# An antibody against a helical face of a Streptomyces WXG100 protein

A single histidine sat amid the acidic and basic side chains of the binding site. This helical surface belonged to a WXG100 family type VII secretion target from Streptomyces, and the binder was an antibody Fv.

Target sequence: MADPELQELSKRATQLRSLADHIDGLADSPHKYATTTMKKWAGPHADHTRGELKKWQTKCHDVAEELRKEARECDKTVKEAKKP

Starting antibody: VH: EVQLQESGPSLVKPSQTLSLTCSVTGDSITYSDWSWIRKFPGNKLEYMGYIDYSGSADYHPSLKSRISITRDTSKNQHYLQLSSVTTEDTATYYCANHILDYWGEGTLVTVSA VL: DIVLTQSPATLSVTPGDSVSLSCRASQSVDSWLHWYQQKSHESPRLLIKYANKLQSGIPSRFSGSGSGTDFTLSINSVETEDFGMYFCQQRDDFPDTFGGGTKLEIK

The two are predicted to dock like this:
């Protein structure tokens, strides 16, 4: 693989990890607010809302981990291409 | 290639704290989320919880009062502590990455007087 | 917690047979269902993610289908290395849960 292609692949790995962190951050904040700042908010609607926010958070964490896996594959390809 | 290995005592007495270590090689633990799963006698699997890339943890609600998952990034290890164990906690304990495509070998922990 | 019910509990077959394993969820998990194989004295091995996405390194005789509450793992022409336990797992709603497993054994 040509050197410019390896450089692009390394950059993509960094970008994928950054995207994963952004996705986690977007999902974590609403769940934390609903469960800590608003922990005294009670009732069926409060329970439902916290539940839905947790489902969203969990799925975002899974998507983020798929992106981190893809980044690891990029790094592996670059490392294999540099073997003597 | 990512490899995980569980370690810790194989026998724990009731009311004590079960403590296990997961050692990760081939990747930094700060690049991923990491999970603990256990398999009871009779082939029942239970997802216990995870520690995320930033060090925050979430736990199975039935375990929340007695479980702790932590990490040491300098040793590239994460840890499971389960307090106040009973014989019902006898199981094979696995560590894994969060999406469960890399698993440790598992370690059997027996809780017995 | 979402309950996953796997059936049958045990499936006895001859190598070369084609089989289907069922996983039924107590509520919709959309496509957030995964399949694992566990052979004796081994750790679980991921076969299929998101109901039907065959994982790298898994033979093409394995396939998955379904969405919502009813899911199927199919093995076309079972080979001797396929005997063992099969588990489904949902990741739609925390905490993640696993089915009780189906044992695939030689007839």
């Amino acid at each position: 693989m040509a050197d410019p292609e390896l450089q692009e692949l390394s950059k993509r790995a960094t970008q994928l990890r950054s995207l994963a962190d952004h996705i986690d951050g977007l999902a974590d904040s609403p769940h934390k607010y609903a469960t800590t700042t608003m922990k005294k908010w009670a009732g069926p609607h409060a329970d439902h809302t916290r539940g839905e926010l947790k489902k969203w958070q969990t799925k975002c964490h899974d998507v983020a981990e798929e992106l981190r896996k893809e980044a690891r594959e990029c790094d592996k390809t670059v490392k294999e291409a540099k073997k003597p | 290639e990512v490899q995980l290995q569980e370690s810790g005592p194989s026998l724990v007495k009731p009311s004590q704290t079960l403590s296990l270590t997961c050692s990760v090689t081939g990747d930094s633990i700060t690049y991923s989320d990491w999970s603990w799963i256990r398999k009871f006698p009779g082939n029942k699997l239970e997802y216990m919880g995870y520690i995320d890339y930033s060090g925050s943890a979430d736990y199975h609600p039935s375990l929340k009062s007695r479980i702790s998952i932590t990490r040491d990034t300098s040793k590239n290890q994460h840890y499971l502590q389960l307090s106040s164990v009973t014989t019902e906690d006898t199981a094979t304990y696995y560590c894994a990455n969060h999406i469960l495509d890399y698993w440790g070998e598992g370690t059997l922990v027996t809780v017995s007087a | 917690d979402i309950v996953l019910t796997q059936s049958p509990a045990t499936l006895s077959v001859t190598p070369g047979d084609s089989v289907s394993l069922s996983c039924r969820a107590s509520q919709s998990v959309d496509s957030w269902l995964h399949w694992y194989q566990q052979k004796s004295h081994e750790s679980p091995r991921l076969l299929i993610k998101y109901a039907n996405k065959l994982q790298s390194g898994i033979p093409s005789r394995f396939s998955g289908s379904g969405s919502g509450t009813d899911f199927t793992l199919s093995i076309n022409s079972v080979e001797t290395e396929d005997f063992g336990m099969y588990f489904c797992q949902q990741r739609d709603d925390f905490p993640d849960t696993f089915g009780g497993g189906t044992k695939l054994e030689i007839k």

All structures and binding effects here were computed, and should be read as plausible estimates rather than measurements.

Binder residues are marked HC (heavy chain) or LC (light chain), and unmarked residues, such as that histidine, H61, belong to the target. Numbering runs sequentially along each chain, without an antibody numbering scheme. Each trial was compared with the parent, the best design up to that point.

## The heavy-chain loops

Trial 1 made HC D101->E, lengthening a CDR-H3 acid that formed a salt bridge with K69. With the glutamate in place, predicted binding was about the same, and the parent stayed. The longer side chain kept the bridge and also lay against K69, suggesting that either acid could serve this lysine.

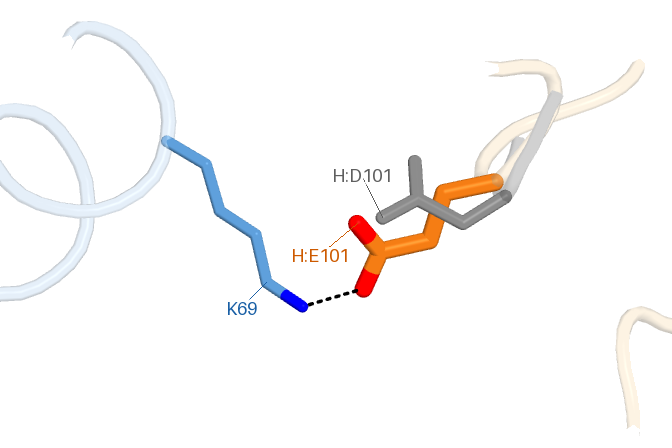
HC D101->E beside target K69, with the old side chain in gray, the new one in orange and target residues in blue. These views use one predicted model apiece and draw its polar contacts as dashes; the text counts only contacts that most of the models share.

Trial 2 combined HC D101->E with HC D33->L in CDR-H1. The aspartate at HC 33 had hydrogen-bonded to H61 and, through a backbone contact, to E65, but its charge lay close to that of E65. Predicted binding improved, and both mutations entered the parent.

The leucine rested against H61 and E65, and HC Y50 also settled against H61. Since HC D101->E alone had changed little, the leucine probably accounted for the gain. Removing a repulsion between acids may have been worth more than the lost hydrogen bonds.

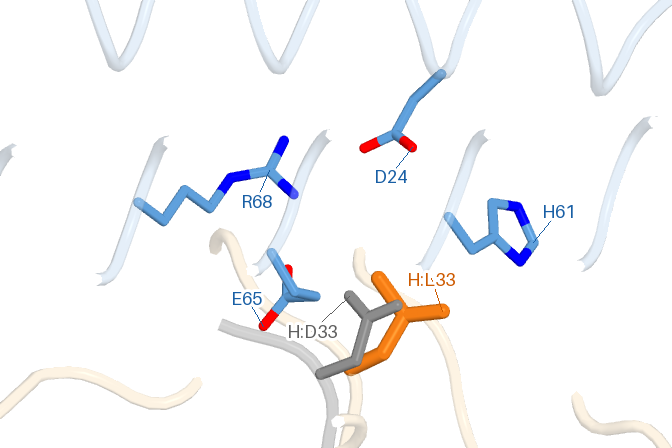
HC D33->L with target D24, H61, E65 and R68.

Trial 3 introduced HC S56->D at a CDR-H2 serine with no steady target contact. The variant was expected to bind as well as the parent and was not kept. The aspartate formed a salt bridge with K32, but at the edge of the site such a pair may barely repay the cost of displacing water.

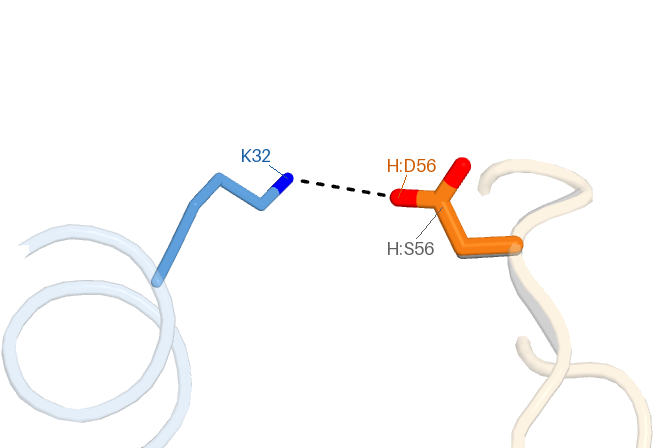
HC S56->D with target K32.

## Both chains along the H61 helix

Trial 4 paired HC I99->D with LC F94->D. The isoleucine had only grazed D62, E65, E66 and K69, while the phenylalanine lay against K54. With these acids in place, the antibody was predicted to bind far worse, and both were discarded. No reliable bound arrangement emerged. An aspartate facing a cluster of target acids could have been repelled, although losing the aromatic ring might also have mattered.

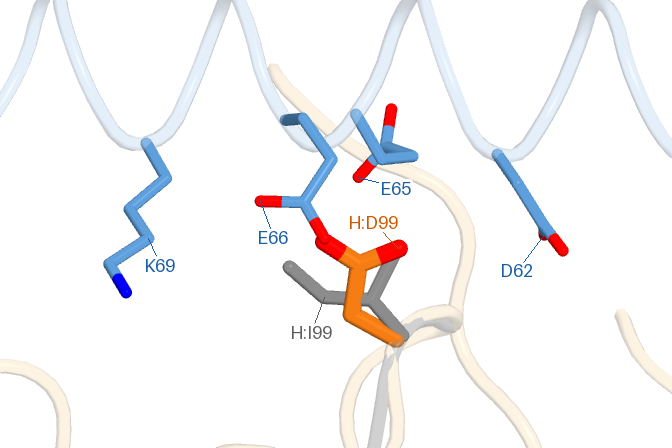
HC I99->D laid onto the parent's pose, with target D62, E65, E66 and K69.

Trial 5 made HC S32->T and HC E101->L, replacing a hydrogen-bond partner of E65 and the acid paired with K69. Predicted binding deteriorated sharply, and the parent stayed. The complex was too uncertain to yield contacts. Leucine could not have kept the salt bridge, and threonine's extra methyl group may have crowded CDR-H1, but the two effects were not separated.

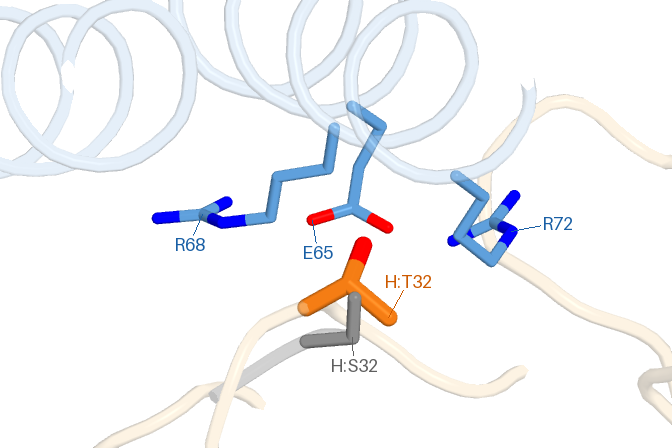
HC S32->T superimposed on the parent's pose, with target E65, R68 and R72.

Trial 6 combined LC W32->E with LC K49->Y. The CDR-L1 tryptophan had covered K59 and D62, and the framework lysine had bridged to E66 while lying near K69. The variant was expected to bind far less tightly and was dropped. It found no dependable placement on the target, perhaps because it gave up a broad ring and a salt bridge while putting an acid near D62.

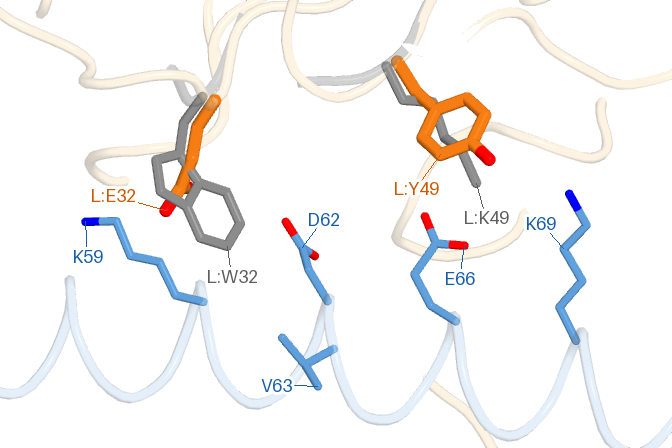
LC K49->Y and LC W32->E laid onto the parent's pose, with target K59, D62, V63, E66 and K69.

Trial 7 made HC L33->I, HC I99->V and LC F94->N. The old residues had respectively touched H61 and E65, brushed the patch around E66, and leaned on K54. With all three mutations, predicted binding was worse, and none was kept.

HC I33 touched H61 but no longer E65, HC V99 met D62, and LC N94 still reached K54. HC Y53 gained a hydrogen bond to D24, but HC Y50 left H61, and contacts with R68 and R72 disappeared. The altered shapes seemingly fitted the helix less closely, though no single mutation could be blamed.

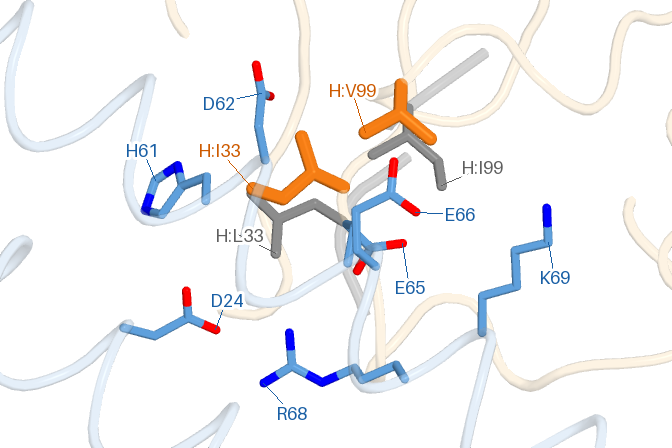
HC L33->I and HC I99->V with target D24, H61, D62, E65, E66, R68 and K69.

Trial 8 made HC D27->E, HC S32->D and LC W32->D, at residues that had bridged to R72, hydrogen-bonded to E65, and covered K59 and D62, respectively. Modelled binding fell steeply, and the parent stayed. No trustworthy complex was obtained. As in trials 4 and 6, new negative charge would have faced target acids, here E65 and D62, making repulsion a plausible contributor.

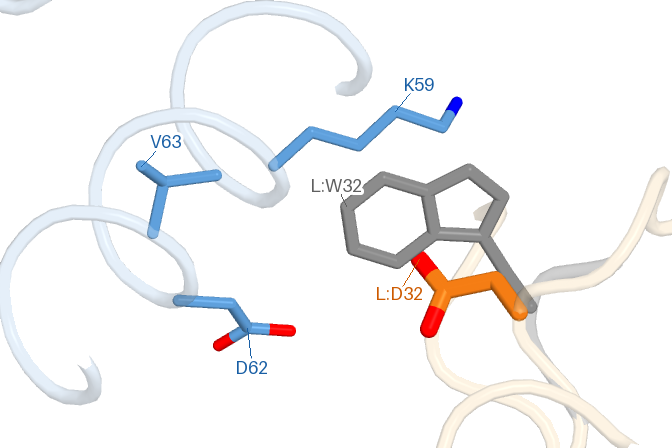
LC W32->D superimposed on the parent's pose, with target K59, D62 and V63.

## The flanks and the central acids

Trial 9 combined HC Y53->R, HC I99->V and HC Y102->H. HC Y53 had touched D24 and hydrogen-bonded to D28, HC I99 had skimmed the central acids, and HC Y102 had scarcely reached R72. The variant was expected to bind less tightly and was set aside.

The arginine formed salt bridges with D21 and D24 but also lay against the like-charged R68. The valine touched E65, the histidine made no steady contact, and HC V2 lost R72. Any of the three mutations might have caused the decline, although HC I99->V had also been present in trial 7.

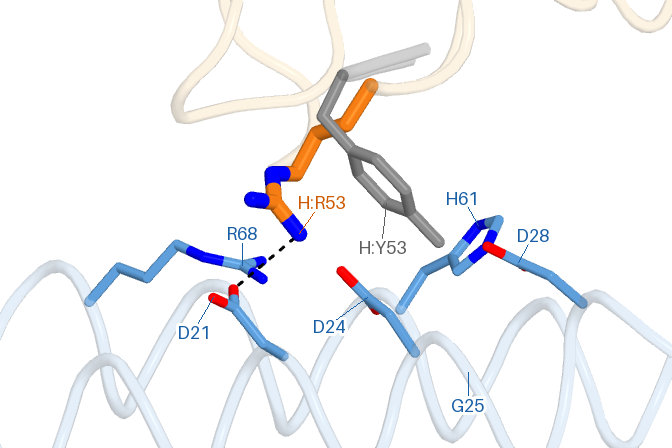
HC Y53->R with target D21, D24, G25, D28, H61 and R68.

Trial 10 made LC D92->W in CDR-L3, where the aspartate held K59 through a salt bridge and a backbone hydrogen bond. With tryptophan there, the antibody was predicted to bind worse, so the aspartate stayed. The ring lay against K59 and the backbone bond survived, but the salt bridge was gone, as was the HC V2 contact with R72. Added bulk apparently could not replace the complementary charge.

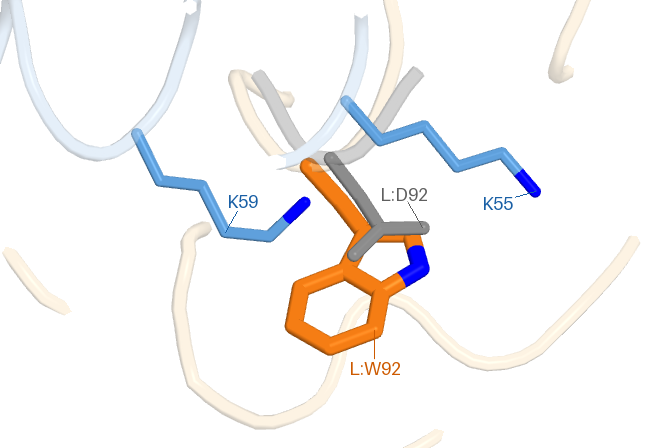
LC D92->W with target K55 and K59.

Trial 11 tested HC H98->N, replacing a CDR-H3 ring that rested against E65. Computed binding deteriorated, and the histidine was retained. The asparagine still touched E65 and added hydrogen bonds to D62 and the backbone of H61. However, HC L33 lost E65, and hydrogen bonds from HC Y53 to D28 and from LC D92 to K59 disappeared. The smaller residue may have made its local bonds at the expense of the wider fit.

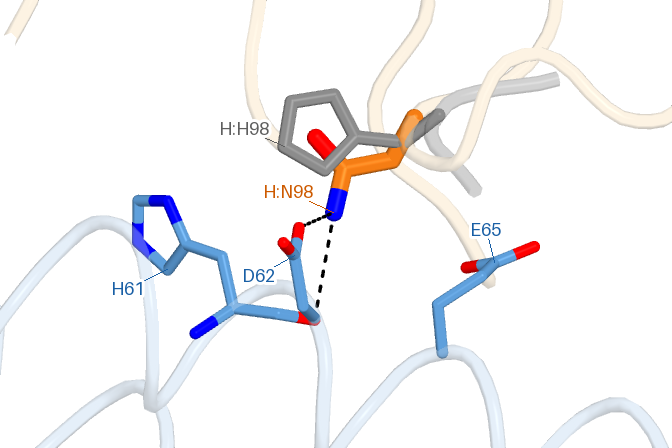
HC H98->N with target H61, D62 and E65.

Trial 12 paired HC L100->M with LC Y50->W. The leucine had no steady target contact, and the CDR-L2 tyrosine hydrogen-bonded to E66. The variant was expected to bind more tightly and became the parent.

The tryptophan lay against E66 without that hydrogen bond, and LC D92 traded its backbone bond to K59 for packing. A broader ring may have covered the glutamate's carbon chain better. The methionine made no lasting contact, but it could have helped indirectly by shaping CDR-H3.

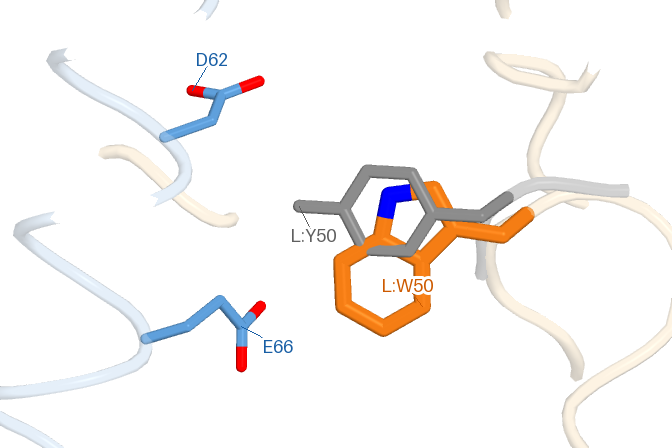
LC Y50->W with target D62 and E66.

Trial 13 returned to HC S56->D, the serine still lacking a steady partner. With the aspartate in place, predicted binding matched that of the new parent, which stayed. The salt bridge to K32 formed again, while HC E101 came near the like-charged E73. This peripheral pairing again seemed to add little.

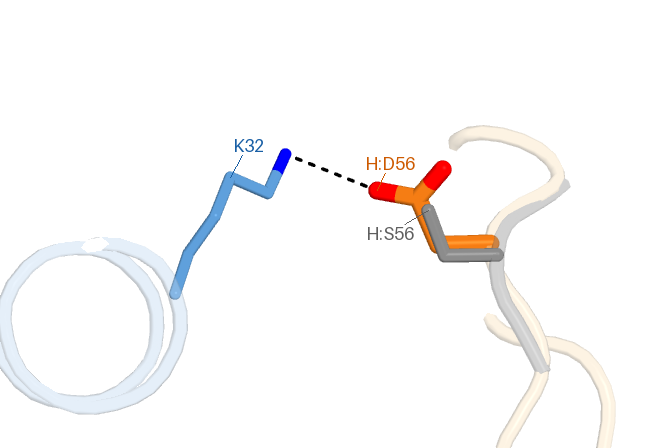
HC S56->D with target K32.

Trial 14 made HC Y53->S and HC E101->T, removing the ring that met D24 and D28 and the acid that paired with K69. Predicted binding weakened, and neither mutation was kept. The serine had no steady contact, and the threonine only brushed K69. Both were probably too short to replace the lost interactions.

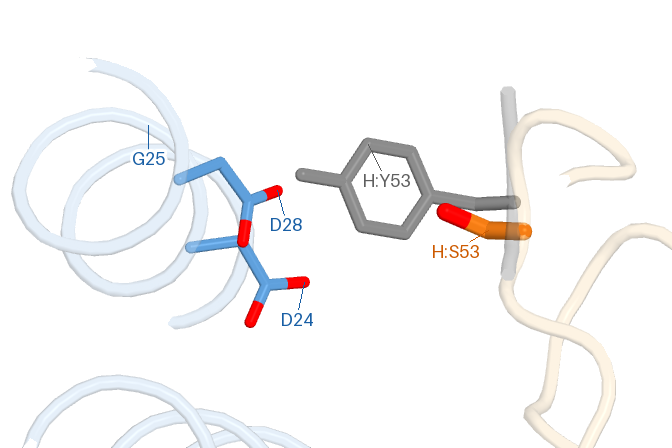
HC Y53->S with target D24, G25 and D28.

## Between the helices and beside K54

Trial 15 combined HC L33->K, HC H98->Y and LC D96->G. The leucine had touched H61 and E65, the histidine had touched E65, and the aspartate had no steady target contact. The variant was expected to bind more tightly, and all three mutations were carried forward.

The lysine kept the leucine's contacts and added salt bridges to D24 and E65, plus a backbone hydrogen bond to E65, despite lying near R68. The tyrosine spread across H61, D62 and E65, while the glycine made no steady contact. Elsewhere, HC S32 gained a hydrogen bond to R72, and HC Y53 lost its hold on D24 and D28. Complementary charge and a wider ring offered likely explanations, although no mutation was tested alone.

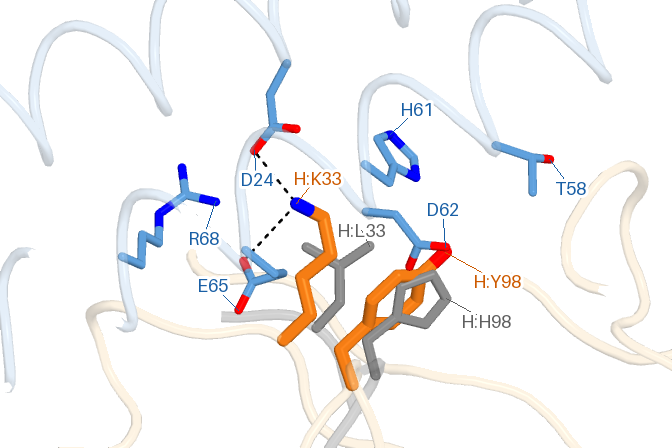
HC L33->K and HC H98->Y with target D24, T58, H61, D62, E65 and R68.

Trial 16 tried HC Y53->R by itself, at a tyrosine that now only grazed D21, D24 and R68. With the arginine in place, the antibody was predicted to bind better, and this became the parent.

The arginine bridged to D21 and lay against R68 despite their like charges, and HC V2 regained R72. Unlike in trial 9, it replaced a tyrosine with little left to lose and came without the two CDR-H3 mutations. Either difference could explain the contrast.

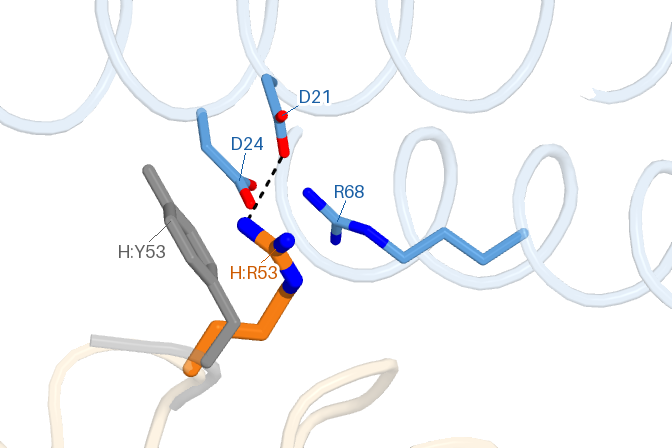
HC Y53->R with target D21, D24 and R68.

Trial 17 made LC F94->L, replacing the ring that lay against K54. Predicted binding declined, and the phenylalanine stayed. The leucine touched both K54 and T58, and LC D92 gained a salt bridge with K55, so the contacts did not explain the loss.

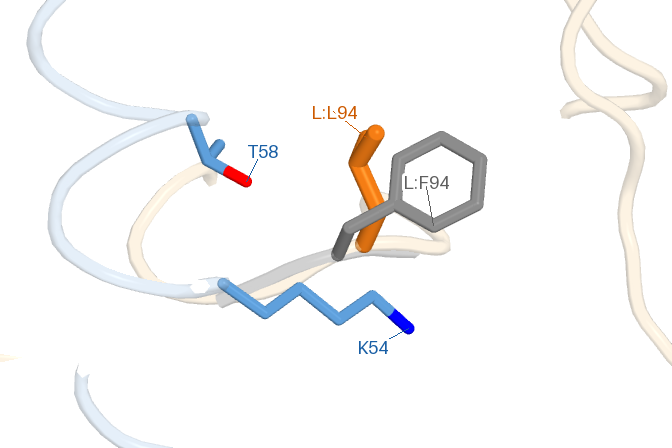
LC F94->L with target K54 and T58.

## The assembled interface

The best design came from trial 16. It had a confidently modelled interface and was predicted to bind far better than the starting antibody. It carried HC D33->K, Y53->R, H98->Y, L100->M and D101->E, together with LC Y50->W and D96->G.

Final antibody: VH: EVQLQESGPSLVKPSQTLSLTCSVTGDSITYSKWSWIRKFPGNKLEYMGYIDRSGSADYHPSLKSRISITRDTSKNQHYLQLSSVTTEDTATYYCANYIMEYWGEGTLVTVSA VL: DIVLTQSPATLSVTPGDSVSLSCRASQSVDSWLHWYQQKSHESPRLLIKWANKLQSGIPSRFSGSGSGTDFTLSINSVETEDFGMYFCQQRDDFPGTFGGGTKLEIK

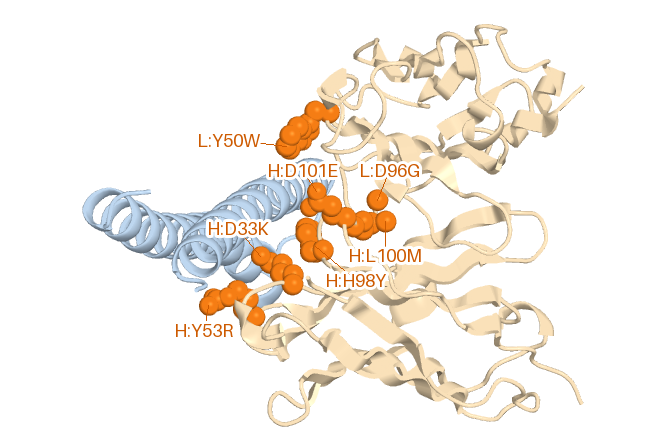
The whole final complex, with the target in pale blue, the binder in pale orange and side chains that differ from the start as orange spheres.

## What the target wants

The predictions favored long, basic side chains facing the target's acids: lysine at HC 33 for D24 and E65, and arginine at HC 53 for D21, at least in the final background. LC R91 and LC K49 supplied similar partners for D62 and E66. Acids suited the flanking basic residues, with LC D92 at K59, HC E101 at K69, HC D27 at R72 and HC D58 at K54.

Among these charges, the favored design placed aromatic rings: HC Y50 and HC Y98 around H61, LC W32 over K59 and D62, LC W50 against E66, and LC F94 against K54. HC I99 added nonpolar contact with E65, E66 and K69. Several of these preferences rested on combined mutations, and some positions were never varied.

The predictions argued against placing acids opposite D62, E65 and E66, removing the charged partners of K59 or K69, and shrinking HC 98, HC 99 or LC 94. An extra salt bridge or hydrogen bond did not by itself ensure better predicted binding.